Editing an antibody Fv against an ANTAR domain-containing protein

The target is an ANTAR domain-containing protein from Actinomycetospora.

Target sequence: MSDTAAGQVLPPHAITSATGILMERYDCTEDDATEVLIDWSLRTGVGLTDVVAWLIKDARSVPAGS

Starting Fv, numbered sequentially along each chain: VH: EVQLQQSGAELVKPGASVKLSCKASGYTFTDYIMYWVKQRPGQGPEWIGEIDPEDDETKFNEKFKSKATLTVDKSSSTAYIQLSSLTSEDSAVYYCSSTLKNVPPGERQEYWGQGTTLTVSS VL: DVVMTQTPKFLLVSAGDRVTITCKASQSVLTALAWYQQKPGQSPKLLIYYAINRYTGVPDRFTGSGYGTDFTFTISAVQAEDLAVYFCQQEHYIPFTFGGGTKLEIK

The predicted pose of the binder on its target:
Amino acid sequence: MSDTAAGQVLPPHAITSATGILMERYDCTEDDATEVLIDWSLRTGVGLTDVVAWLIKDARSVPAGS
Amino acid sequence: EVQLQQSGAELVKPGASVKLSCKASGYTFTDYIMYWVKQRPGQGPEWIGEIDPEDDETKFNEKFKSKATLTVDKSSSTAYIQLSSLTSEDSAVYYCSSTLKNVPPGERQEYWGQGTTLTVSS
Amino acid sequence: DVVMTQTPKFLLVSAGDRVTITCKASQSVLTALAWYQQKPGQSPKLLIYYAINRYTGVPDRFTGSGYGTDFTFTISAVQAEDLAVYFCQQEHYIPFTFGGGTKLEIK
């Protein structure tokens, strides 16, 4: 079920997957990517687990860049 | 279909006050933050501040905190900026802009009014 | 206040040229940087948000990149209708400050 959007415990490796996506997109460090996830959560008012889930879903639907 | 319609041009004397309006249509007024921007000719814009129509919470650029007052009227879906103690430095185009709250990072929705020209002339 | 230093201030190019505009923030704004286009007599139009995301309806010749303090905006092949002033804006620290602008003119 989609209960991860309700602030449940994140699946294993979800944060690492999300930071990896951000490191690739922004050419930044893992620590930077972690700070970005937190900032996005605070700025948008969307919970951290929901930001992570959104980002992983977004990465799956983006056409592969060359 | 979404529109931010701003009030007409104003010509005012130094020392006066003026109230400019921004009427929203085509979206749920309380779902968006309304913010205001000042732009003088040949210069980059300046962010004045914002208001959340849901609870009237405001945030300001400190430079404008004593100059500008931001309000909303939820029943008419209209935001206002009142500018006080006007000087020639207040002559500019004033824009309203709205941005959807509480959406994931990649789902930005943003709208702009057409601008209102304010001229402060003795 | 975060100071946004935008360069160059003016560009005169031919149609089809590649244009690059940079913004440097006086302190890190993470990803919170937007790029705007403003044509004569019009309000600003959002092109890029969160440094890299193209806004709805914006042609793919407009791209953004960068993180932290150094940001780049590119038009891959300039068209006549791209004549405008371009601004960056950081959206991390209040007040959300703009760059000084880049006026783009087409020969």

Every structure here, and every gain, loss or tie, comes from computation rather than measurement.

What does VL L30F/Y50K/N53A do to the starting design? It is predicted to destabilize the complex. In CDR-L1, VL Leu30 lies against the target's Glu35 and Asp39, whereas phenylalanine only grazes Glu35. In CDR-L2, lysine preserves both contacts of VL Tyr50, a backbone hydrogen bond to target Tyr26 and packing on Trp40, while VL position 53 loses a marginal touch. Poorer fit at VL position 30 may contribute.

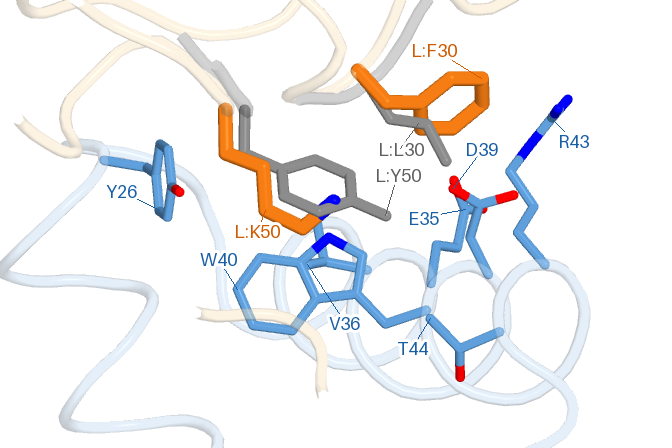
VL Y50K and L30F near target Tyr26, Glu35, Asp39 and Trp40, with old side chains gray, new ones orange and target residues blue. Only one of the repeated predictions is pictured each time, with dashes for its possible hydrogen bonds; the text follows the consensus of the predictions, so the two can differ.

How does VH N102R with VL L30D/T31D fare? By the model, it is far less likely to bind. VH Arg102 makes a backbone hydrogen bond with target Thr44, and VL Asp31 gains a salt bridge to Arg43. But VL Asp30 puts negative charge beside the target's acidic Glu35 and Asp39, and VL Glu91 and His92 lose their backbone bonds to Arg43. Repulsion plausibly outweighs the additions.

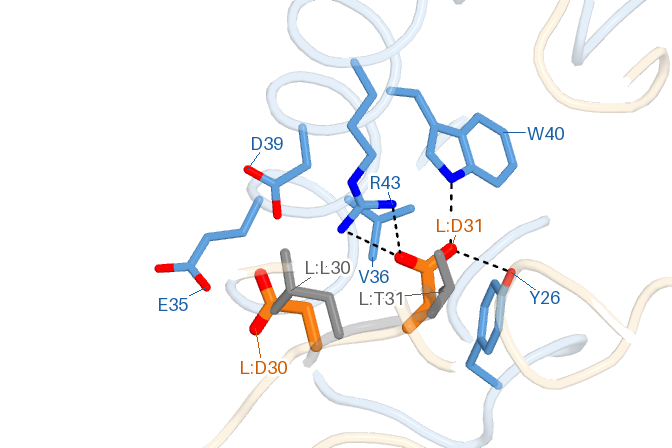
VL T31D and L30D with target Tyr26, Glu35, Asp39, Trp40 and Arg43.

And VH V103L with VL N53D/E91G? Predicted stability is about the same, so the starting design remains the incumbent. VH position 103 and VL position 53 have little contact to lose. VL Gly91 retains the glutamate's hydrogen bond to target Arg43, which needs only backbone, although the neighboring backbone bond from VL His92 disappears.

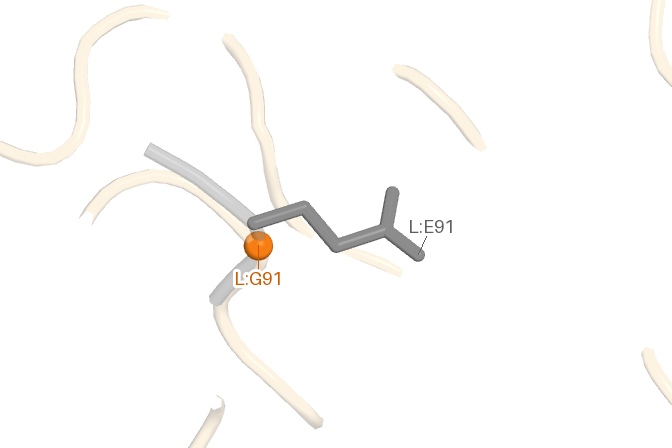
VL E91G, with no target residue close enough to draw.

What happens with VL A32S/H92Y? The pair is predicted to stabilize the complex and becomes the incumbent. In CDR-L3, VL His92 hydrogen-bonds to the target's Asp39 and Arg43. Tyrosine trades those side-chain bonds for packing against both residues and keeps the backbone bond to Arg43. VL Ser32 brushes the same two. A broad ring may cover this charged pair well, but either edit could supply the gain.

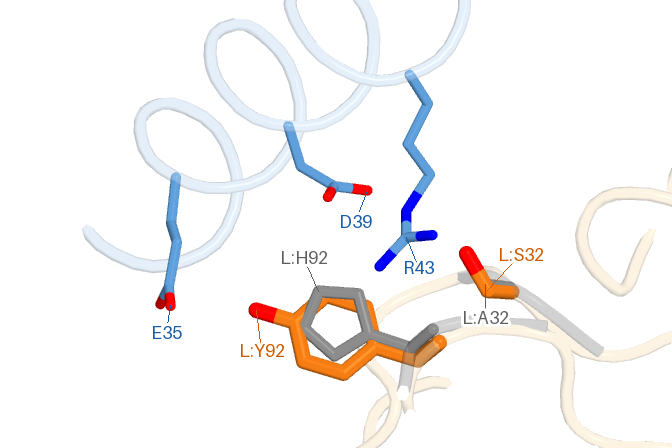
VL H92Y and A32S beside target Glu35, Asp39 and Arg43.

How does CDR-H3 respond to VH V103P/P105Y? The model predicts a strongly destabilized complex. VH Pro105 nestles against target Trp40, Thr44 and Trp54. Tyrosine still meets both tryptophans and adds a hydrogen bond to Tyr26, but loses Thr44, and VH Pro104 comes away from Trp54. VH position 103 stays peripheral. Moving a proline changes where a loop can bend, which may spoil the fit.

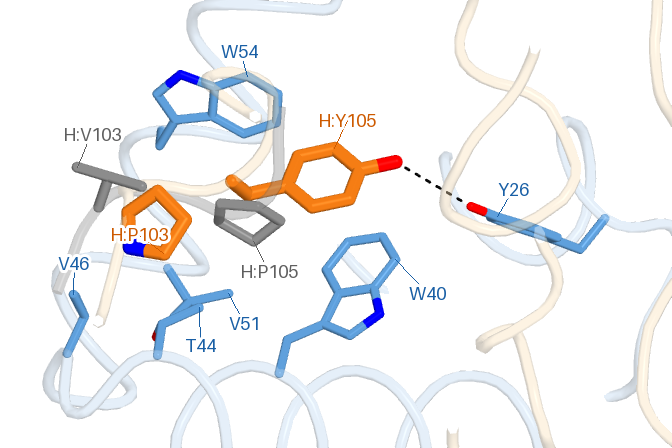
VH P105Y and V103P with target Tyr26, Trp40, Thr44 and Trp54.

What about VL T31S/Y50Q/I52V? This candidate is much less likely to bind, according to the model. VL Thr31 packs against target Tyr26, Val36 and Trp40 and hydrogen-bonds to Trp40; serine, one methyl group smaller, keeps only Tyr26. VL Gln50 swaps packing on Trp40 for a hydrogen bond, while VL Val52 retains isoleucine's contacts with Arg25 and Tyr26. The likely cost is thinner nonpolar cover over an aromatic patch.

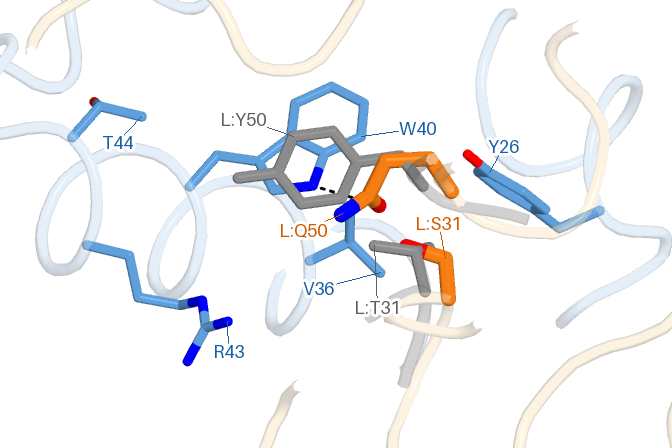
VL T31S and Y50Q near target Tyr26, Val36 and Trp40.

Where does VH P104M/P105Y land? It is predicted to destabilize the complex. VH Met104 extends beyond proline's contact with target Trp54 to Val46 and Asp50, and VH Tyr105 again gains Tyr26 while losing Thr44. Touching more residues is not enough. The shared edit in this candidate and the earlier CDR-H3 pair makes the loss of VH Pro105 the natural suspect.

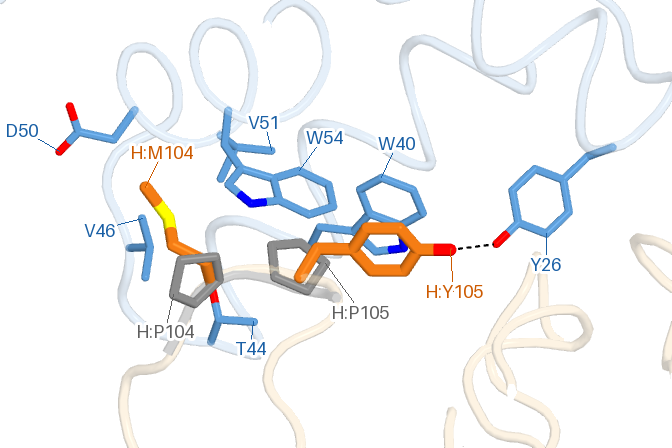
VH P105Y and P104M with target Tyr26, Trp40, Val46, Asp50 and Trp54.

What follows from VH P104L with VL S32A/Y92R? The model finds it about as likely to bind as the incumbent, which stays. VH Leu104 rests on target Trp54 as proline does, and VL Ala32 only skims Arg43. VL Arg92 gives up tyrosine's contacts with Asp39 and Arg43 for a salt bridge to Glu35. The tie could hide offsetting effects.

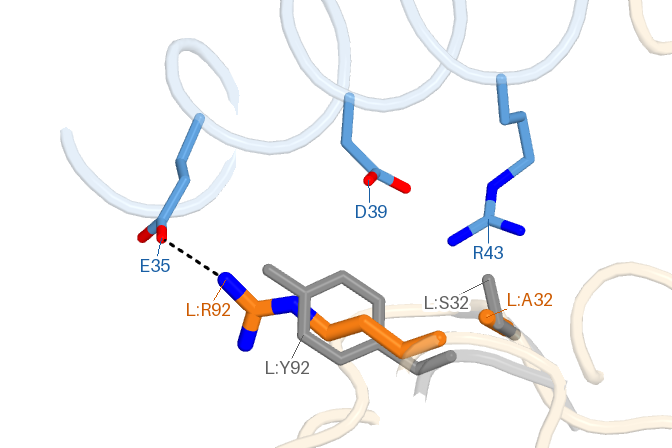
VL Y92R and S32A beside target Glu35, Asp39 and Arg43.

How about VH V103R/P104S with VL Y92H? Again, predicted stability barely changes. VH Arg103 remains at the edge of the interface, and VH Ser104 reduces packing on target Trp54 to a light touch. VL His92 exchanges tyrosine's packing for a side-chain hydrogen bond to Arg43, keeping the backbone bond. VH position 104 and VL position 92 both seem to allow some latitude.

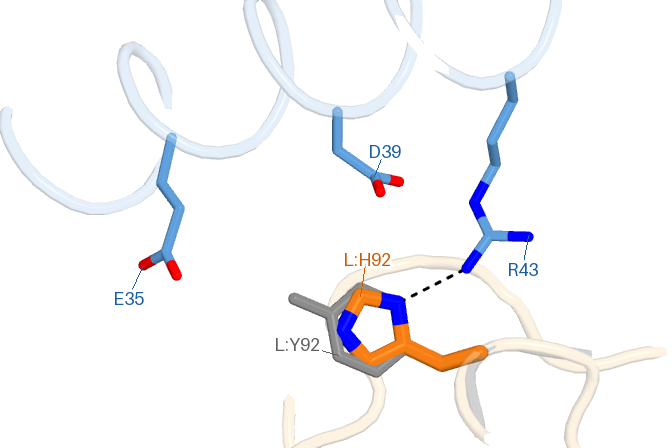
VL Y92H with target Glu35, Asp39 and Arg43.

What is the effect of VH P105L with VL T31M? A large destabilization is predicted. VH Leu105 reaches both target tryptophans but not Thr44. VL Met31 preserves threonine's packing, yet has no hydroxyl to hydrogen-bond with Trp40. Hydrophobic character alone appears insufficient, though the two edits cannot be judged separately.

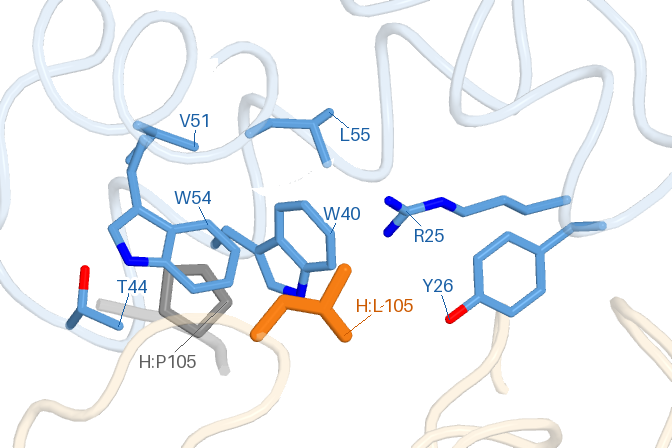
VH P105L among target Trp40, Thr44, Val51 and Trp54.

And VH P105I/E107W with VL Y92K? Binding becomes less likely, by the model. VH Ile105 keeps only a faint contact with target Trp54, and VH Trp107 finds no stable partner where glutamate grazed that residue. VL Lys92 forms a salt bridge with Asp39 but leaves Arg43, while framework residue VL Tyr67 loses Tyr26. One new charge pair probably cannot repay so much lost packing.

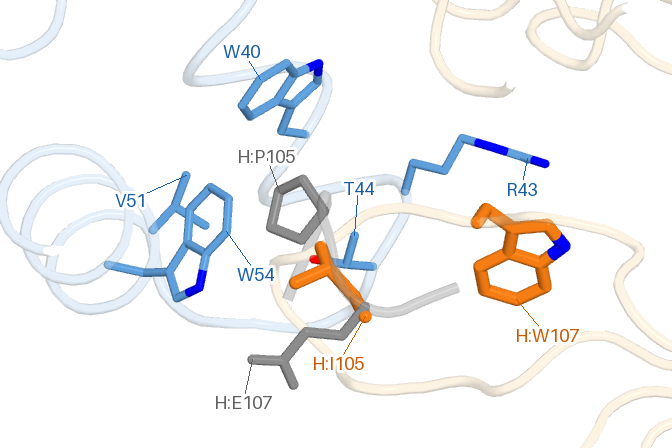
VH P105I and E107W near target Trp40, Thr44 and Trp54.

What does VH L100K/P104L bring? It is predicted to stabilize the complex, and both edits join the incumbent. VH position 100 has no lasting target contact before or after, and VH Leu104 packs on target Trp54 just as proline does. Leucine may fit the indole ring better, but it also appeared in a tied candidate, and the contacts do not explain the gain.

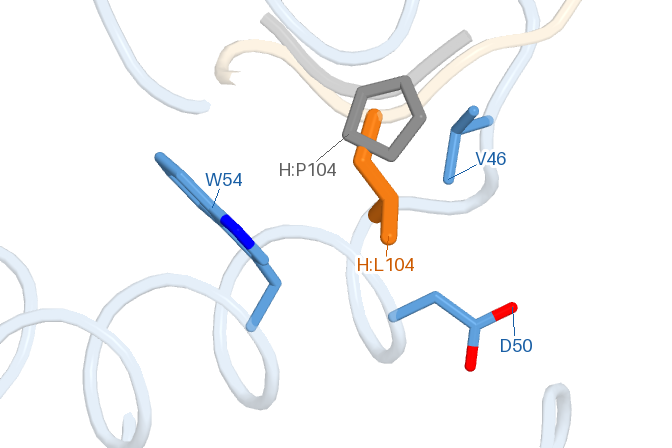
VH P104L with target Val46, Asp50 and Trp54.

Does VH D52N with VL V29I change the picture? Hardly: predicted stability is level, and the incumbent holds. Neither position, in CDR-H2 and CDR-L1 respectively, makes steady contact with the target in either form. VL Thr31 loses its packing on target Trp40, apparently at little cost.

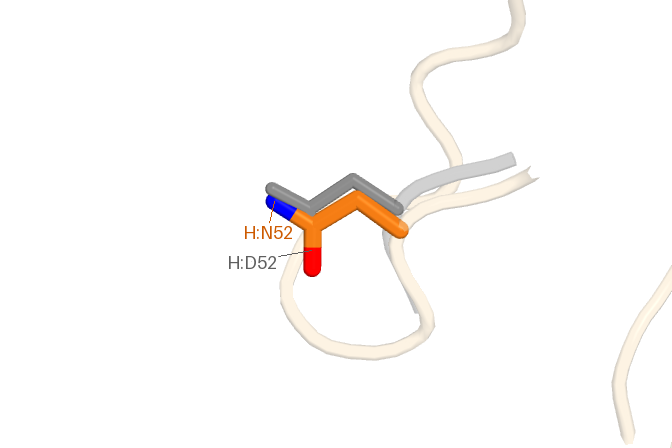
VH D52N, with no target residue near enough to show.

How does CDR-L2 take VL A51S/I52M? The model rates the candidate less likely to bind. VL Ser51 packs on target Tyr26, which alanine only brushes, and VL Met52 keeps the contacts with Arg25 and Tyr26. VL Thr31 loses packing on Trp40, but that also happened in the preceding tie. The contacts offer no clear cause, though flexible methionine may sit less snugly than branched isoleucine.

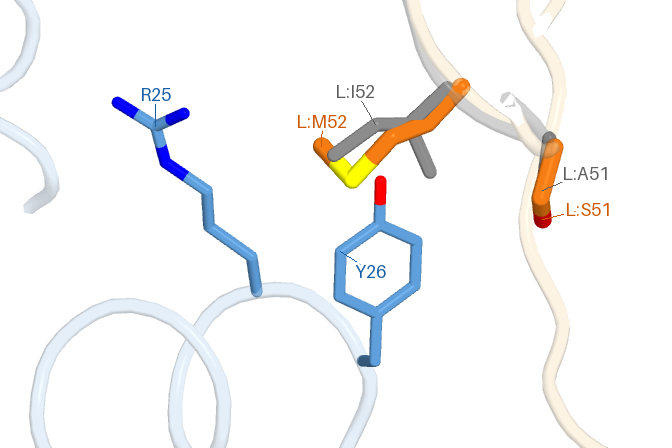
VL I52M and A51S beside target Arg25 and Tyr26.

What comes of VL V29I/N53I/Y93S? This candidate is more likely to bind, by the model, and takes over as the incumbent. VL Ile53 gains a glancing contact with target Trp54, while VL positions 29 and 93 remain without steady contacts. Packing is actually lost, between VL Thr31 and Trp40 and between VL Tyr92 and Asp39. The benefit may be indirect, and no single edit can claim it.

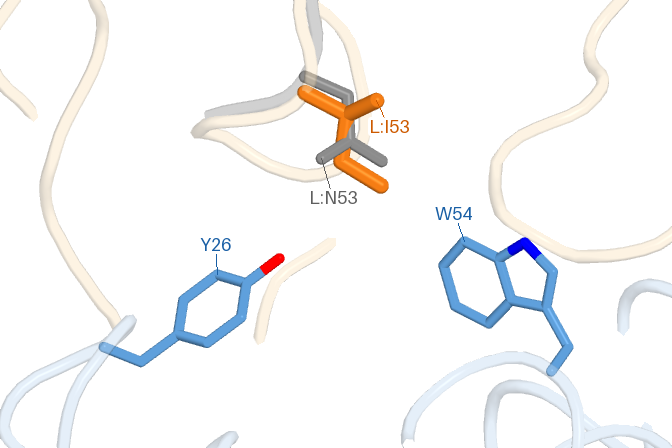
VL N53I with target Tyr26 and Trp54.

What about VH G106T with VL S32N? Destabilization is the prediction. In the incumbent, VL Ser32 hydrogen-bonds to target Arg43; asparagine keeps that bond, packs on Arg43 and adds a bond to Asp39. VH Thr106 presses on Trp54, which glycine only skims, but VH Pro105 loses contact with Val51. Despite the extra contacts, replacing glycine may strain the loop beside that proline.

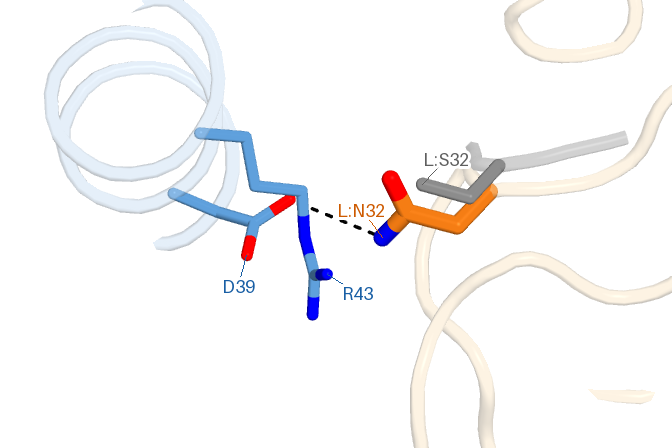
VL S32N beside target Asp39 and Arg43.

How does VL L30H/Y92D compare? It is predicted to destabilize the complex and is not kept. VL His30 replaces leucine's packing on target Glu35 and Asp39 with a hydrogen bond to Glu35. VL Asp92 retains the backbone bond to Arg43 and adds a salt bridge, but brings negative charge toward an acidic stretch. Exposed polar bonds compete with water and may not compensate for leucine's fit.

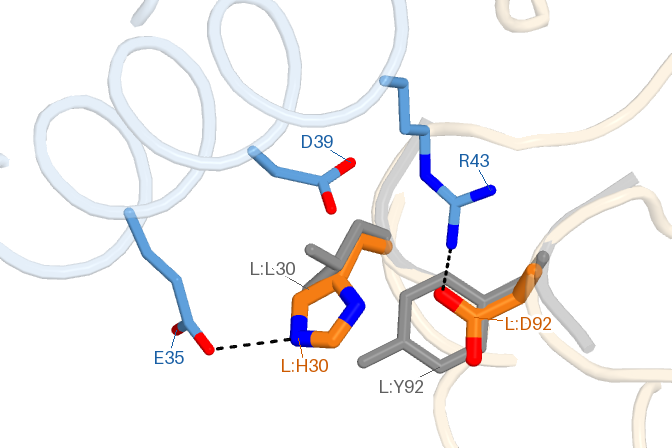
VL L30H and Y92D with target Glu35, Asp39 and Arg43.

The best design overall carries VH L100K/P104L and VL V29I/A32S/N53I/H92Y/Y93S. By the model, it is far more likely to bind than the starting Fv, and its interface is predicted with confidence.

Final sequence: VH: EVQLQQSGAELVKPGASVKLSCKASGYTFTDYIMYWVKQRPGQGPEWIGEIDPEDDETKFNEKFKSKATLTVDKSSSTAYIQLSSLTSEDSAVYYCSSTKKNVLPGERQEYWGQGTTLTVSS VL: DVVMTQTPKFLLVSAGDRVTITCKASQSILTSLAWYQQKPGQSPKLLIYYAIIRYTGVPDRFTGSGYGTDFTFTISAVQAEDLAVYFCQQEYSIPFTFGGGTKLEIK

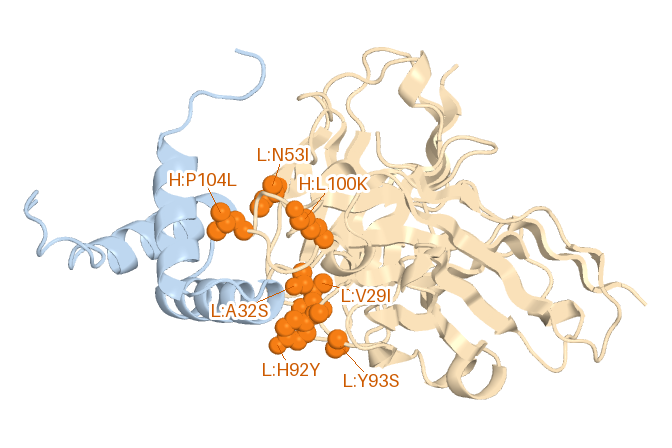
The final complex, with the target pale blue, the binder pale orange and side chains that differ from the start as orange spheres.

The predictions favor close packing over the target's helical aromatics, Tyr26, Trp40 and Trp54. VH Pro105 covers both tryptophans and Val51. VL Thr31 combines a methyl group with a hydroxyl, packing on Tyr26 and Val36 and hydrogen-bonding to Trp40. VL Leu30 lies along Glu35 and Asp39, VL Tyr50 lays its ring on Trp40, and branched VL Ile52 meets Arg25 and Tyr26. Every candidate replacing any of these five binder residues fares worse, although always with other edits present. Framework VL Tyr67, never edited, spans target Tyr26, Cys28, Asp32 and Val36.

There is more freedom nearby. VH position 104 ends as a leucine against target Asp50 and Trp54, and VH Asn102 bonds to Thr44 backbone to backbone. Target Arg43 is held by the small, polar VL Ser32 and the backbones of VL Glu91 and Tyr92, with histidine and arginine at VL position 92 also appearing in tied candidates. The predictions argue against acidic side chains near target Glu35 and Asp39, against remodelling VH Pro105 or Gly106, and against trading well-fitted packing for an extra hydrogen bond or salt bridge.